# Mutations in a minibinder directed at a YgjP-like metallopeptidase

## Starting design

The starting design was a 66-residue minibinder with three helices, modeled against a YgjP-like metallopeptidase domain-containing protein from the Terrabacteria group. All structures and binding effects described here were computed rather than measured, and they may be mistaken.

Target sequence (possibly one domain of the protein): MEKHSITYNRKTIEFELYRKKVKNINLNVRPDLSIVVSANENVPLEFILNFVKDKAPWILKNISYFKNVQSENTIKKDYVSGESFKYLGKQYRLKVEEVNEREYEGVKYFQGFIYLYVKDKNNYSRKERLLNDWFREKAKLNFKESLDRVYKVIEKYGIKKPDIQIRTMKARWGSCIRDKNIIILNYELIKAPKFCIDYVVLHELIHFKYKNHDADFYAFLTALMPDWKQRKEILDEEVVREL

Starting binder sequence: MSLIKSMLRFIKSELRKAGFSDEEIRRSLLEFIRRLRENSDGFDGNDFQMFFEFIDDVLRRRRRRQ

Predicted structure:
Amino acid sequence: MEKHSITYNRKTIEFELYRKKVKNINLNVRPDLSIVVSANENVPLEFILNFVKDKAPWILKNISYFKNVQSENTIKKDYVSGESFKYLGKQYRLKVEEVNEREYEGVKYFQGFIYLYVKDKNNYSRKERLLNDWFREKAKLNFKESLDRVYKVIEKYGIKKPDIQIRTMKARWGSCIRDKNIIILNYELIKAPKFCIDYVVLHELIHFKYKNHDADFYAFLTALMPDWKQRKEILDEEVVREL
Amino acid sequence: MSLIKSMLRFIKSELRKAGFSDEEIRRSLLEFIRRLRENSDGFDGNDFQMFFEFIDDVLRRRRRRQ
Repeated sequence: MEKHSITYNRKTIEFELYRKKVKNINLNVRPDLSIVVSANENVPLEFILNFVKDKAPWILKNISYFKNVQSENTIKKDYVSGESFKYLGKQYRLKVEEVNEREYEGVKYFQGFIYLYVKDKNNYSRKERLLNDWFREKAKLNFKESLDRVYKVIEKYGIKKPDIQIRTMKARWGSCIRDKNIIILNYELIKAPKFCIDYVVLHELIHFKYKNHDADFYAFLTALMPDWKQRKEILDEEVVREL
Repeated sequence: MSLIKSMLRFIKSELRKAGFSDEEIRRSLLEFIRRLRENSDGFDGNDFQMFFEFIDDVLRRRRRRQ
């Protein structure tokens, strides 16, 4: 890997260059918005630099704007009473209760509310950590239960029951790490209905048998979960609604 | 999902500037999500290229209808 840059309109565009056995020069953007160029080992650097310069107006206009929009559009919770949190497909109101120094801090669900017990209602960082820890524990439980339900459907096809890892993923609901027998599930999936969680889990389990999203993959998915399109649509619509 | 939501917000903003109705925008956002999953085994540079090309494609298609 080589690092290079060009200057366009007094602005510097940095990119990573990979020399590969490829026919064409390709410019790609990683999820972190870094610019990656792949080129044949025989392509002169000057030609690659001119190729990137030709793309520079597009790069500067769109990637720079996207970076600014992404950083500005993070929606923050205040962690105050009456605030709404989505859990397993439903909205629940938060009730923040102050406890004395002898009492334990924590979170519990009771009669349609999520109760947050904290020693200092003004301690934003503590409230955030307590609630996030609770949601992570709920995700561990619910994703395990989903795997248990879904694995019963697929076990006869020779797939080993994988371990679950939970991560905050920026672009996906899940992924499959075949060589480690692991599925990764997005932490944000805890907001979705259980039957949508089941769909994501099944989708990732099928990747142990079918690597690509081809006709065989979808035929298998349809046979095991005939309504999977409806479940996917619910997930996609919720993403759009949360905009 | 923060990256996908940022992309969707950008698309929404561009289409609203171009005079699209709320329902047209909603349908376009769902179309983008569908293309994103059908065209990749993961999220990579080709998804970003598709993202920028998608906006131009939607604007061009509307221009032809008018």

The binder's N-terminus, from Met1 to Ile4, formed backbone hydrogen bonds with a target loop at Met169 and Lys170, and Met1 also rested against target Arg172, Trp173 and Glu188. Helix 1 lay between target Tyr65 and Phe66 on one side and Leu243 on the other. In helix 2, Leu29, Leu30 and Ile33 covered target Asp236, Glu237 and Val240. In helix 3, Phe48, Phe51 and Phe52 met a largely nonpolar target surface that included Pro31, Trp58 and Phe66.

Each mutant was made from the working design, meaning the best design up to that point, and compared with it. All mutations were in the binder.

## Met1→Gly + Leu30→Asp

When Met1→Gly + Leu30→Asp was modeled, the complex with the target was strongly destabilized. The mutant could not be placed reliably, so only the old contacts suggest a reason. Glycine removed the side chain that had lain against target Arg172, Trp173 and Glu188, while aspartate put a negative charge where Leu30 had met target Asp236 and Glu237. Lost packing, charge repulsion or both could have been responsible. The starting design was retained.

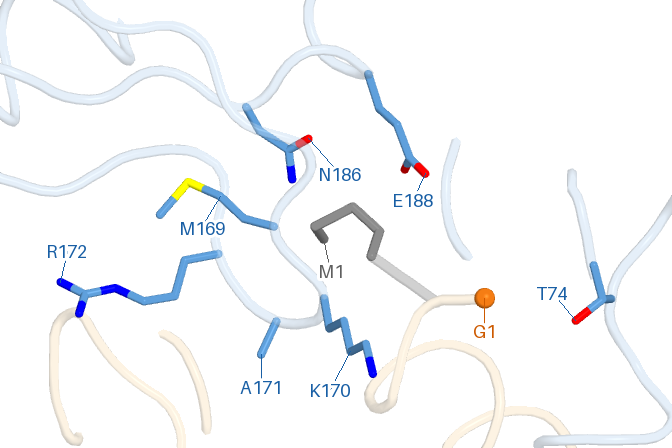
Met1→Gly laid onto the earlier pose near target Met169, Lys170, Arg172 and Glu188, with the old side chain in gray, the new residue in orange and target residues in blue. Throughout, dashed lines are the polar contacts of just the one model drawn; the description keeps to bonds found in a majority of the models.

## Lys5→Arg + Phe43→Ile

As far as predicted binding went, Lys5→Arg + Phe43→Ile was beneficial. Lys5 in helix 1 had formed a salt bridge with target Glu242 but sat near the like charge of target Lys191. Arg5 paired with target Glu188 instead and stayed against Leu243. Loop residue 43 touched target Ala171 as either phenylalanine or isoleucine. Better charge pairing is a plausible explanation, although the mutations were not tested separately. Both entered the working design.

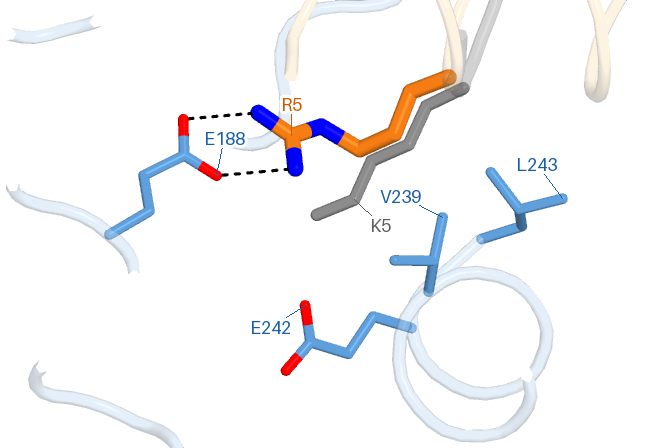
Lys5→Arg with target Glu188, Val239, Glu242 and Leu243.

## Lys12→Glu + Asn39→Met

Following Lys12→Glu + Asn39→Met, predicted binding to the target was reduced. Residue 12 in helix 1 only grazed target Leu243 with either charge, whereas residue 39 in helix 2 moved from target His213 to Trp173. Methionine usually suits an aromatic neighbor, so these contacts did not readily explain the loss. Neither mutation was kept.

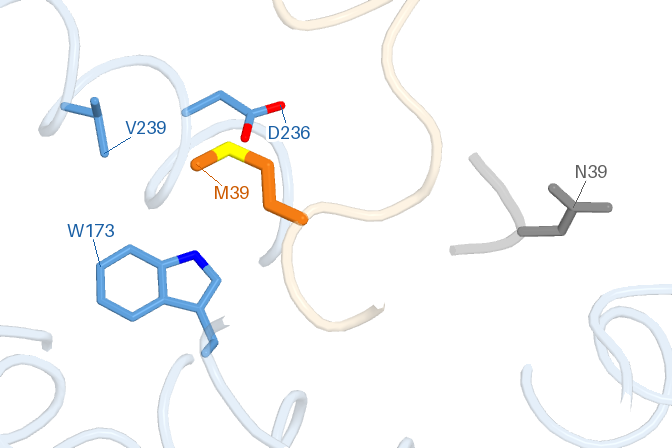
Asn39→Met with target Trp173, Asp236 and Val239, the old binder laid onto the new pose.

## Arg9→Val + Glu14→Asn

When Arg9→Val + Glu14→Asn was modeled, the stability of the complex was essentially unaffected. In helix 1, Arg9 had reached target Leu243, and the shorter valine met target Val69 instead. Glu14 had lacked a steady partner, and Asn14 only brushed target Tyr65. One nonpolar contact may simply have replaced another. The working design was unchanged.

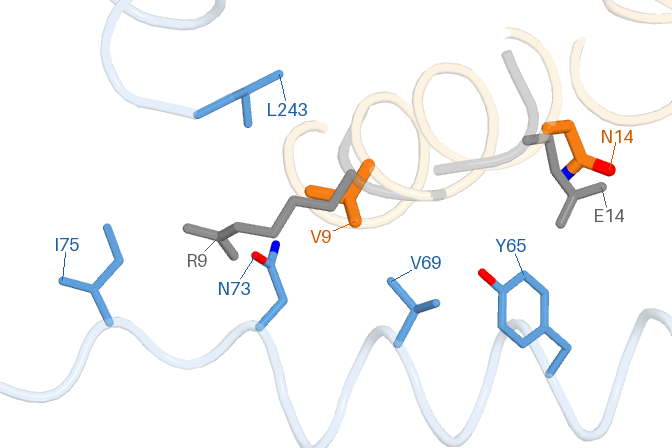
Arg9→Val + Glu14→Asn with target Tyr65, Val69, Asn73 and Leu243.

## Phe10→His + Phe48→Arg

For binding to the target, Phe10→His + Phe48→Arg was predicted to be beneficial. His10 in helix 1 kept a ring against target Tyr65 but gave up Val69. Phe48 in helix 3 had spanned target Val29, Arg30, Pro31, Leu33 and Phe66, of which arginine retained only Phe66.

Elsewhere, binder Ser6 gained a backbone hydrogen bond with target Tyr65, and binder Glu38 settled against target His213 and hydrogen-bonded to Tyr218. Since the mutated positions themselves lost packing, the benefit may have come from these wider adjustments. Both mutations were carried forward.

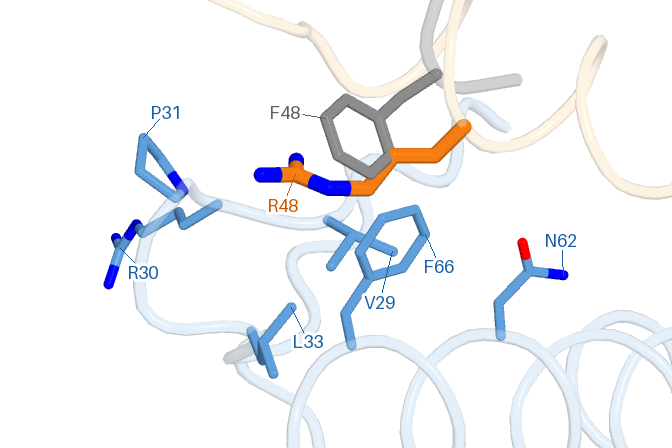
Phe48→Arg with target Val29, Arg30, Pro31, Leu33 and Phe66.

## Ile4→Leu + Asp41→Leu

Following Ile4→Leu + Asp41→Leu, computed binding was reduced. Leu4 in helix 1 remained against target Ala171 and made a backbone hydrogen bond with Lys170. Loop residue 41 exchanged a marginal contact with target Arg172 for packing against Ser175. Binder Glu38, however, lost its hydrogen bonds to target His213 and Tyr218, which may have outweighed those gains. The mutant was set aside.

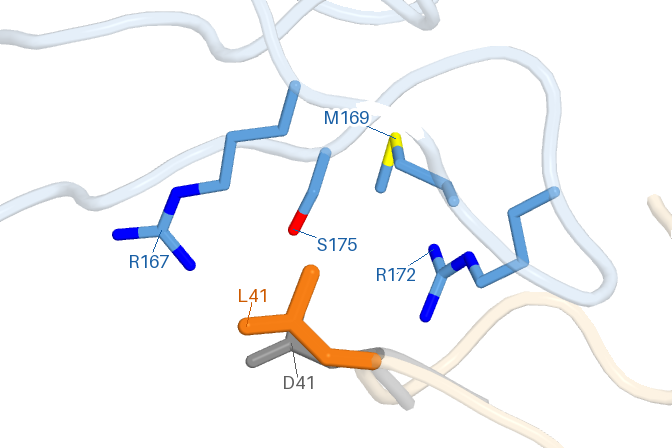
Asp41→Leu with target Arg167, Met169, Arg172 and Ser175.

## Asp41→Leu + Phe51→Met

When Asp41→Leu + Phe51→Met was modeled, the complex was greatly destabilized. Residue 41 still only skimmed target Arg172. Phe51 in helix 3 had lain against target Tyr65 and Phe66, but methionine kept only Tyr65.

The binder also shifted. Its Leu3 left target Phe66, and its Ser6 and Glu38 lost backbone hydrogen bonds. New links from binder His10 to target Asn68 and from binder Arg37 to target Asp236 apparently did not compensate, and Arg37 now lay near the positive target Lys232. Neither mutation was adopted.

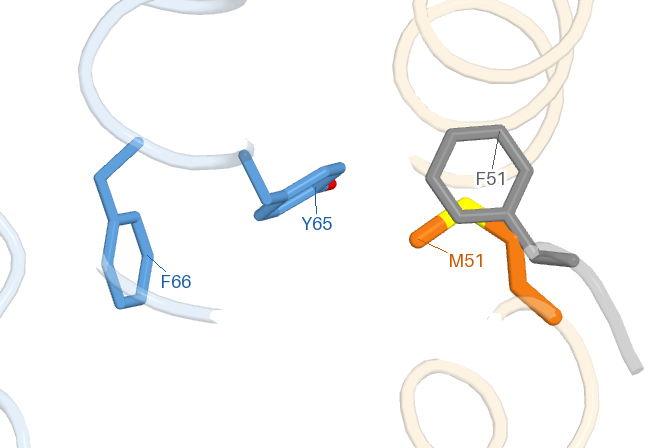
Phe51→Met with target Tyr65 and Phe66.

## Ile4→Leu + Arg37→His

In terms of predicted binding, Ile4→Leu + Arg37→His was beneficial. Leu4 again touched target Ala171 and bonded to the Lys170 backbone. Arg37 in helix 2 had had no steady partner, whereas His37 hydrogen-bonded to the target's Ala171 backbone and Lys232 and rested against Arg172 and Lys232. A compact, mostly neutral ring that can donate and accept hydrogen bonds probably suited this basic site better than arginine did.

Binder Arg26 and Asp47 gained salt bridges with target Glu237 and Arg172, respectively, and binder Leu36 gained a backbone hydrogen bond to Arg172. Some contacts were lost, including the bond from binder Met1 to target Lys170. Both mutations joined the working design, though their separate contributions remained unknown.

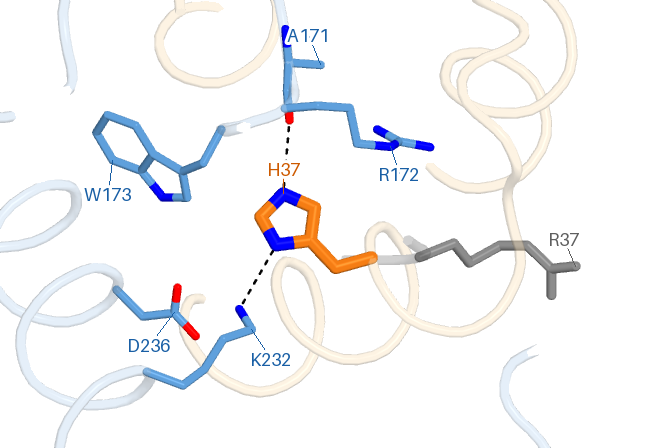
Arg37→His with target Ala171, Arg172, Trp173, Lys232 and Asp236.

## Ser6→Ala + Gln49→Asp

Following Ser6→Ala + Gln49→Asp, binding was predicted to be reduced. Residue 6 in helix 1 moved from target Val69 to Pro31. Gln49 in helix 3 had scarcely reached target Leu27 and Asn28, whereas aspartate formed a salt bridge with target Lys20. Binder Arg48 also came up against target Arg30, and repulsion there may have offset the new ion pair. The working design was retained.

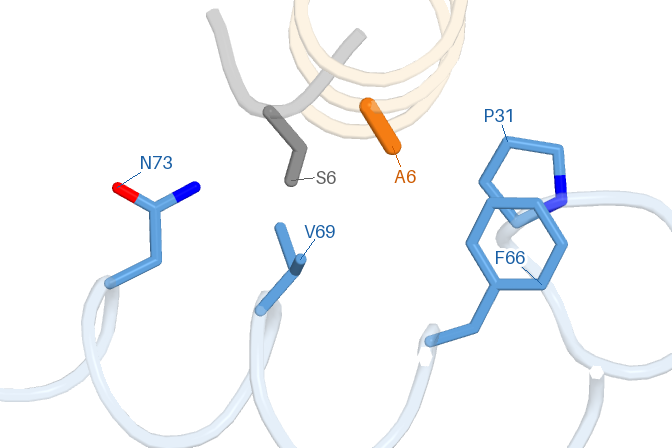
Ser6→Ala with target Pro31, Phe66, Val69 and Asn73.

## Met7→Leu + Gln49→Asp

When Met7→Leu + Gln49→Asp was modeled, the complex was markedly destabilized. Leu7 in helix 1 engaged target Phe66 more fully than methionine had, and Asp49 made only glancing contact with target Asn28. In helix 2, however, Leu36, His37 and Glu38 lost their respective hydrogen bonds to target Arg172, Ala171 and His213. The local gain in packing seemed too small to cover these losses, and the mutant was discarded.

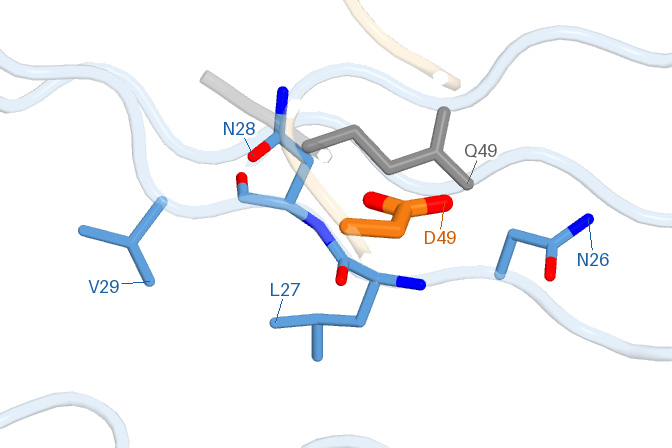
Gln49→Asp with target Asn26, Leu27, Asn28 and Val29.

## Asp41→Leu + Phe51→Met in the Leu4 and His37 background

As far as predicted binding went, Asp41→Leu + Phe51→Met was about neutral in this background. Leu41 reached target His207, whereas aspartate had had no steady partner, and residue 51 moved from target Phe66 to Tyr65. Binder Leu36 lost its bond to target Arg172, but helix 1 gained contacts with target Tyr65, Asn68 and Glu72, perhaps balancing the loss. The same pair had been very costly earlier, so its effect evidently depended on the rest of the binder. It was not carried forward.

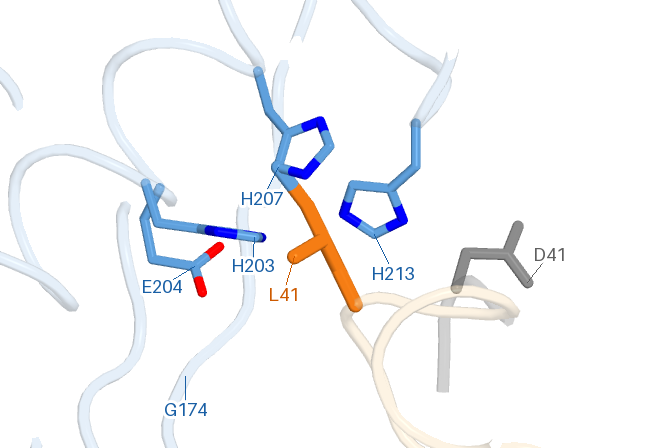
Asp41→Leu with target His203, Glu204, His207 and His213.

## Ser40→Gly + Asp41→Leu

Following Ser40→Gly + Asp41→Leu, modeled binding was sharply reduced. These loop positions had made little contact before. Gly40 now formed a backbone hydrogen bond with target His213, and Leu41 lay against target Trp173 and His203. At the N-terminus, Met1 regained its bond to target Lys170 but lost that to Glu188, and binder Leu4 parted from target Lys170 and Ala171. The loop may have gained its contacts at the expense of the N-terminal anchor. Neither mutation was kept.

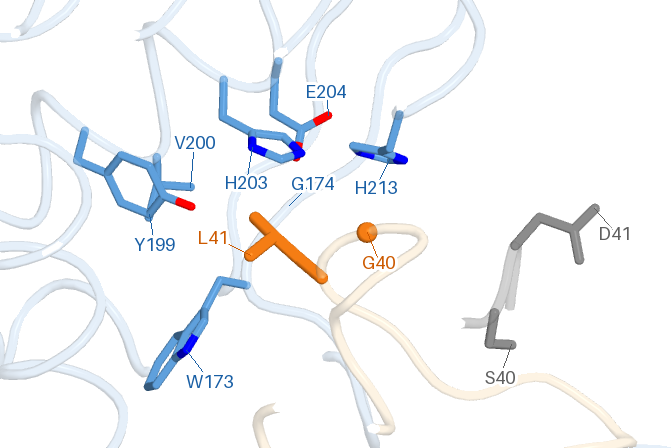
Ser40→Gly + Asp41→Leu with target Trp173, His203 and His213, the old binder laid onto the new pose.

## Ser6→Ala + Phe20→Leu

For target binding, Ser6→Ala + Phe20→Leu was predicted to be highly detrimental. No dependable arrangement of the complex emerged. Ser6 had rested against target Val69, while loop residue Phe20 had made no lasting contact with the target. Phe20 might have supported the binder's own fold, but the interface did not account for so large an effect. The working design stood.

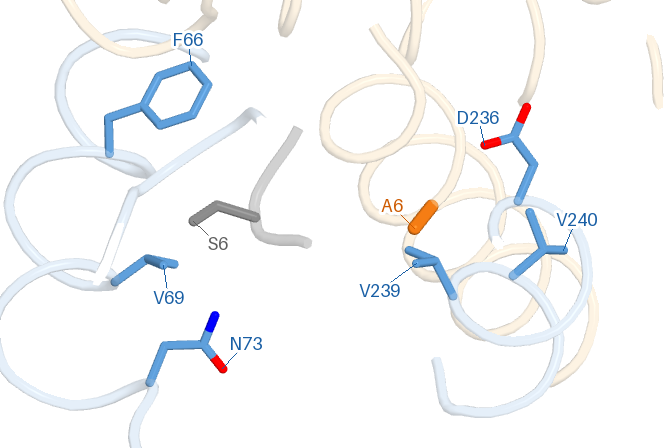
Ser6→Ala laid onto the earlier pose, with target Phe66, Val69 and Asn73.

## Ser28→Glu + Asp41→Leu

When Ser28→Glu + Asp41→Leu was modeled, the complex was strongly destabilized. Residue 28 in helix 2 had no steady target partner in either form, and Leu41 merely brushed target Arg172. Binder Leu36, His37 and Glu38 again lost their hydrogen bonds to the target, although Met1, Ser6 and Ile43 gained contacts. The effect was therefore probably indirect, through the seating of helix 2. The mutant was set aside.

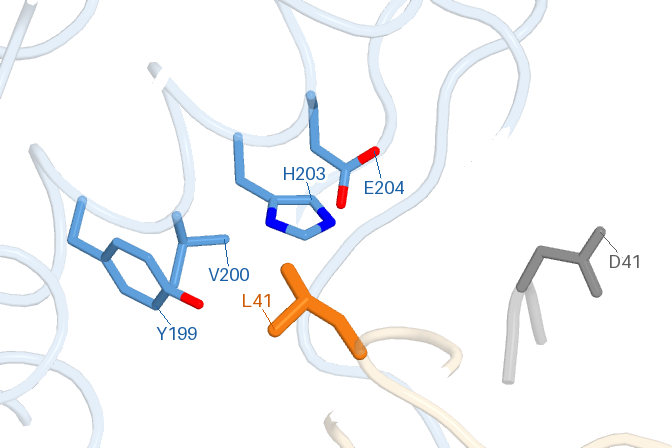
Asp41→Leu with target Tyr199, Val200, His203 and Glu204, the old binder laid onto the new pose.

## Phe20→Leu + Gln49→Asp

With respect to predicted binding, Phe20→Leu + Gln49→Asp was severely detrimental. Neither new side chain engaged the target consistently, so the faint contacts of Gln49 disappeared. Binder Leu36 and Asp47 lost their links to target Arg172, and binder His37 its bond to target Ala171. This looser hold on the target loop may have outweighed gains such as a salt bridge from binder Arg5 to target Glu242. Neither mutation was adopted.

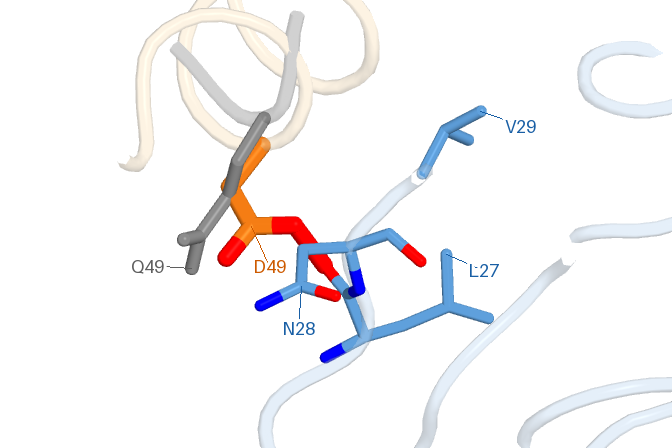
Gln49→Asp with target Leu27, Asn28 and Val29.

## Ser6→Ala + Ile11→Thr

Following Ser6→Ala + Ile11→Thr, predicted binding was greatly reduced. The binder's position was too uncertain for new contacts to be assigned. In helix 1, Ser6 had touched target Val69, whereas Ile11 had lacked a stable target contact. Threonine is more polar and less favorable in a helix than isoleucine and might have weakened the fold, but the cause was unresolved. The mutant was not kept.

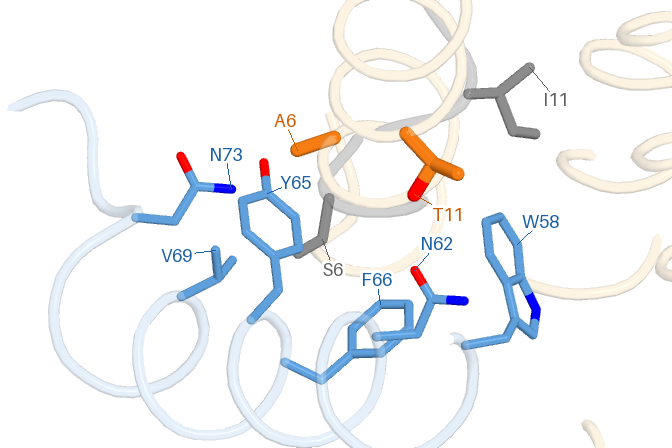
Ser6→Ala + Ile11→Thr laid onto the earlier pose, with target Trp58, Tyr65, Phe66 and Val69.

## Final design

The best design overall carried Ile4→Leu + Lys5→Arg + Phe10→His + Arg37→His + Phe43→Ile + Phe48→Arg. It was predicted to bind far better than the starting design, and its interface was modeled with confidence.

Final binder sequence: MSLLRSMLRHIKSELRKAGFSDEEIRRSLLEFIRRLHENSDGIDGNDRQMFFEFIDDVLRRRRRRQ

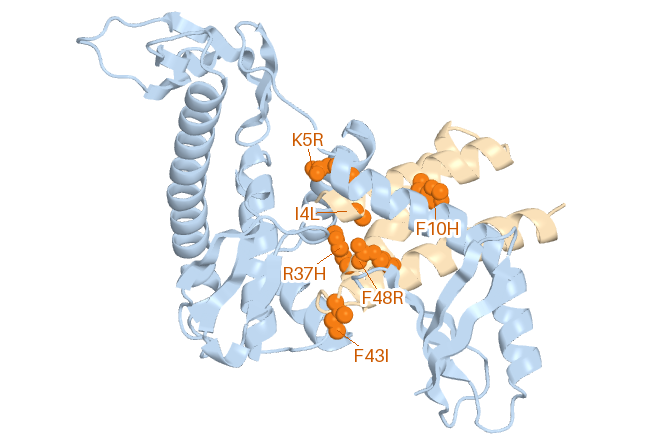
The whole final complex, with the target in pale blue, the binder in pale orange and the side chains that differ from the start as orange spheres.

## What the predictions favored for this target

The predictions favored a binder that held the target's Met169–Trp173 loop from several directions. Binder residues 1 to 4 supplied backbone hydrogen bonds, with nonpolar side chains at positions 1, 3 and 4. A compact hydrogen-bonding ring at position 37, the backbone at 36 and an acid at 47 engaged target Ala171 and Arg172.

Around this anchor, binder arginines at 5 and 26 paired with target Glu188 and Glu237, and aliphatic residues at 8, 29, 30 and 33 covered the target's C-terminal stretch. Binder rings at 10, 51 and 52 met target Tyr65, Phe66 and Trp58, while position 48 did not need to be aromatic.

Because mutations came in pairs, the changes to avoid are less certain individually. The predictions disfavored removing the Met1 side chain while placing an acid at position 30. Every mutant containing Ser6→Ala, Phe20→Leu or Gln49→Asp fared worse, and none containing Asp41→Leu improved. Above all, they favored preserving the hydrogen bonds of binder Leu4 and His37 to the target loop over adding new contacts elsewhere.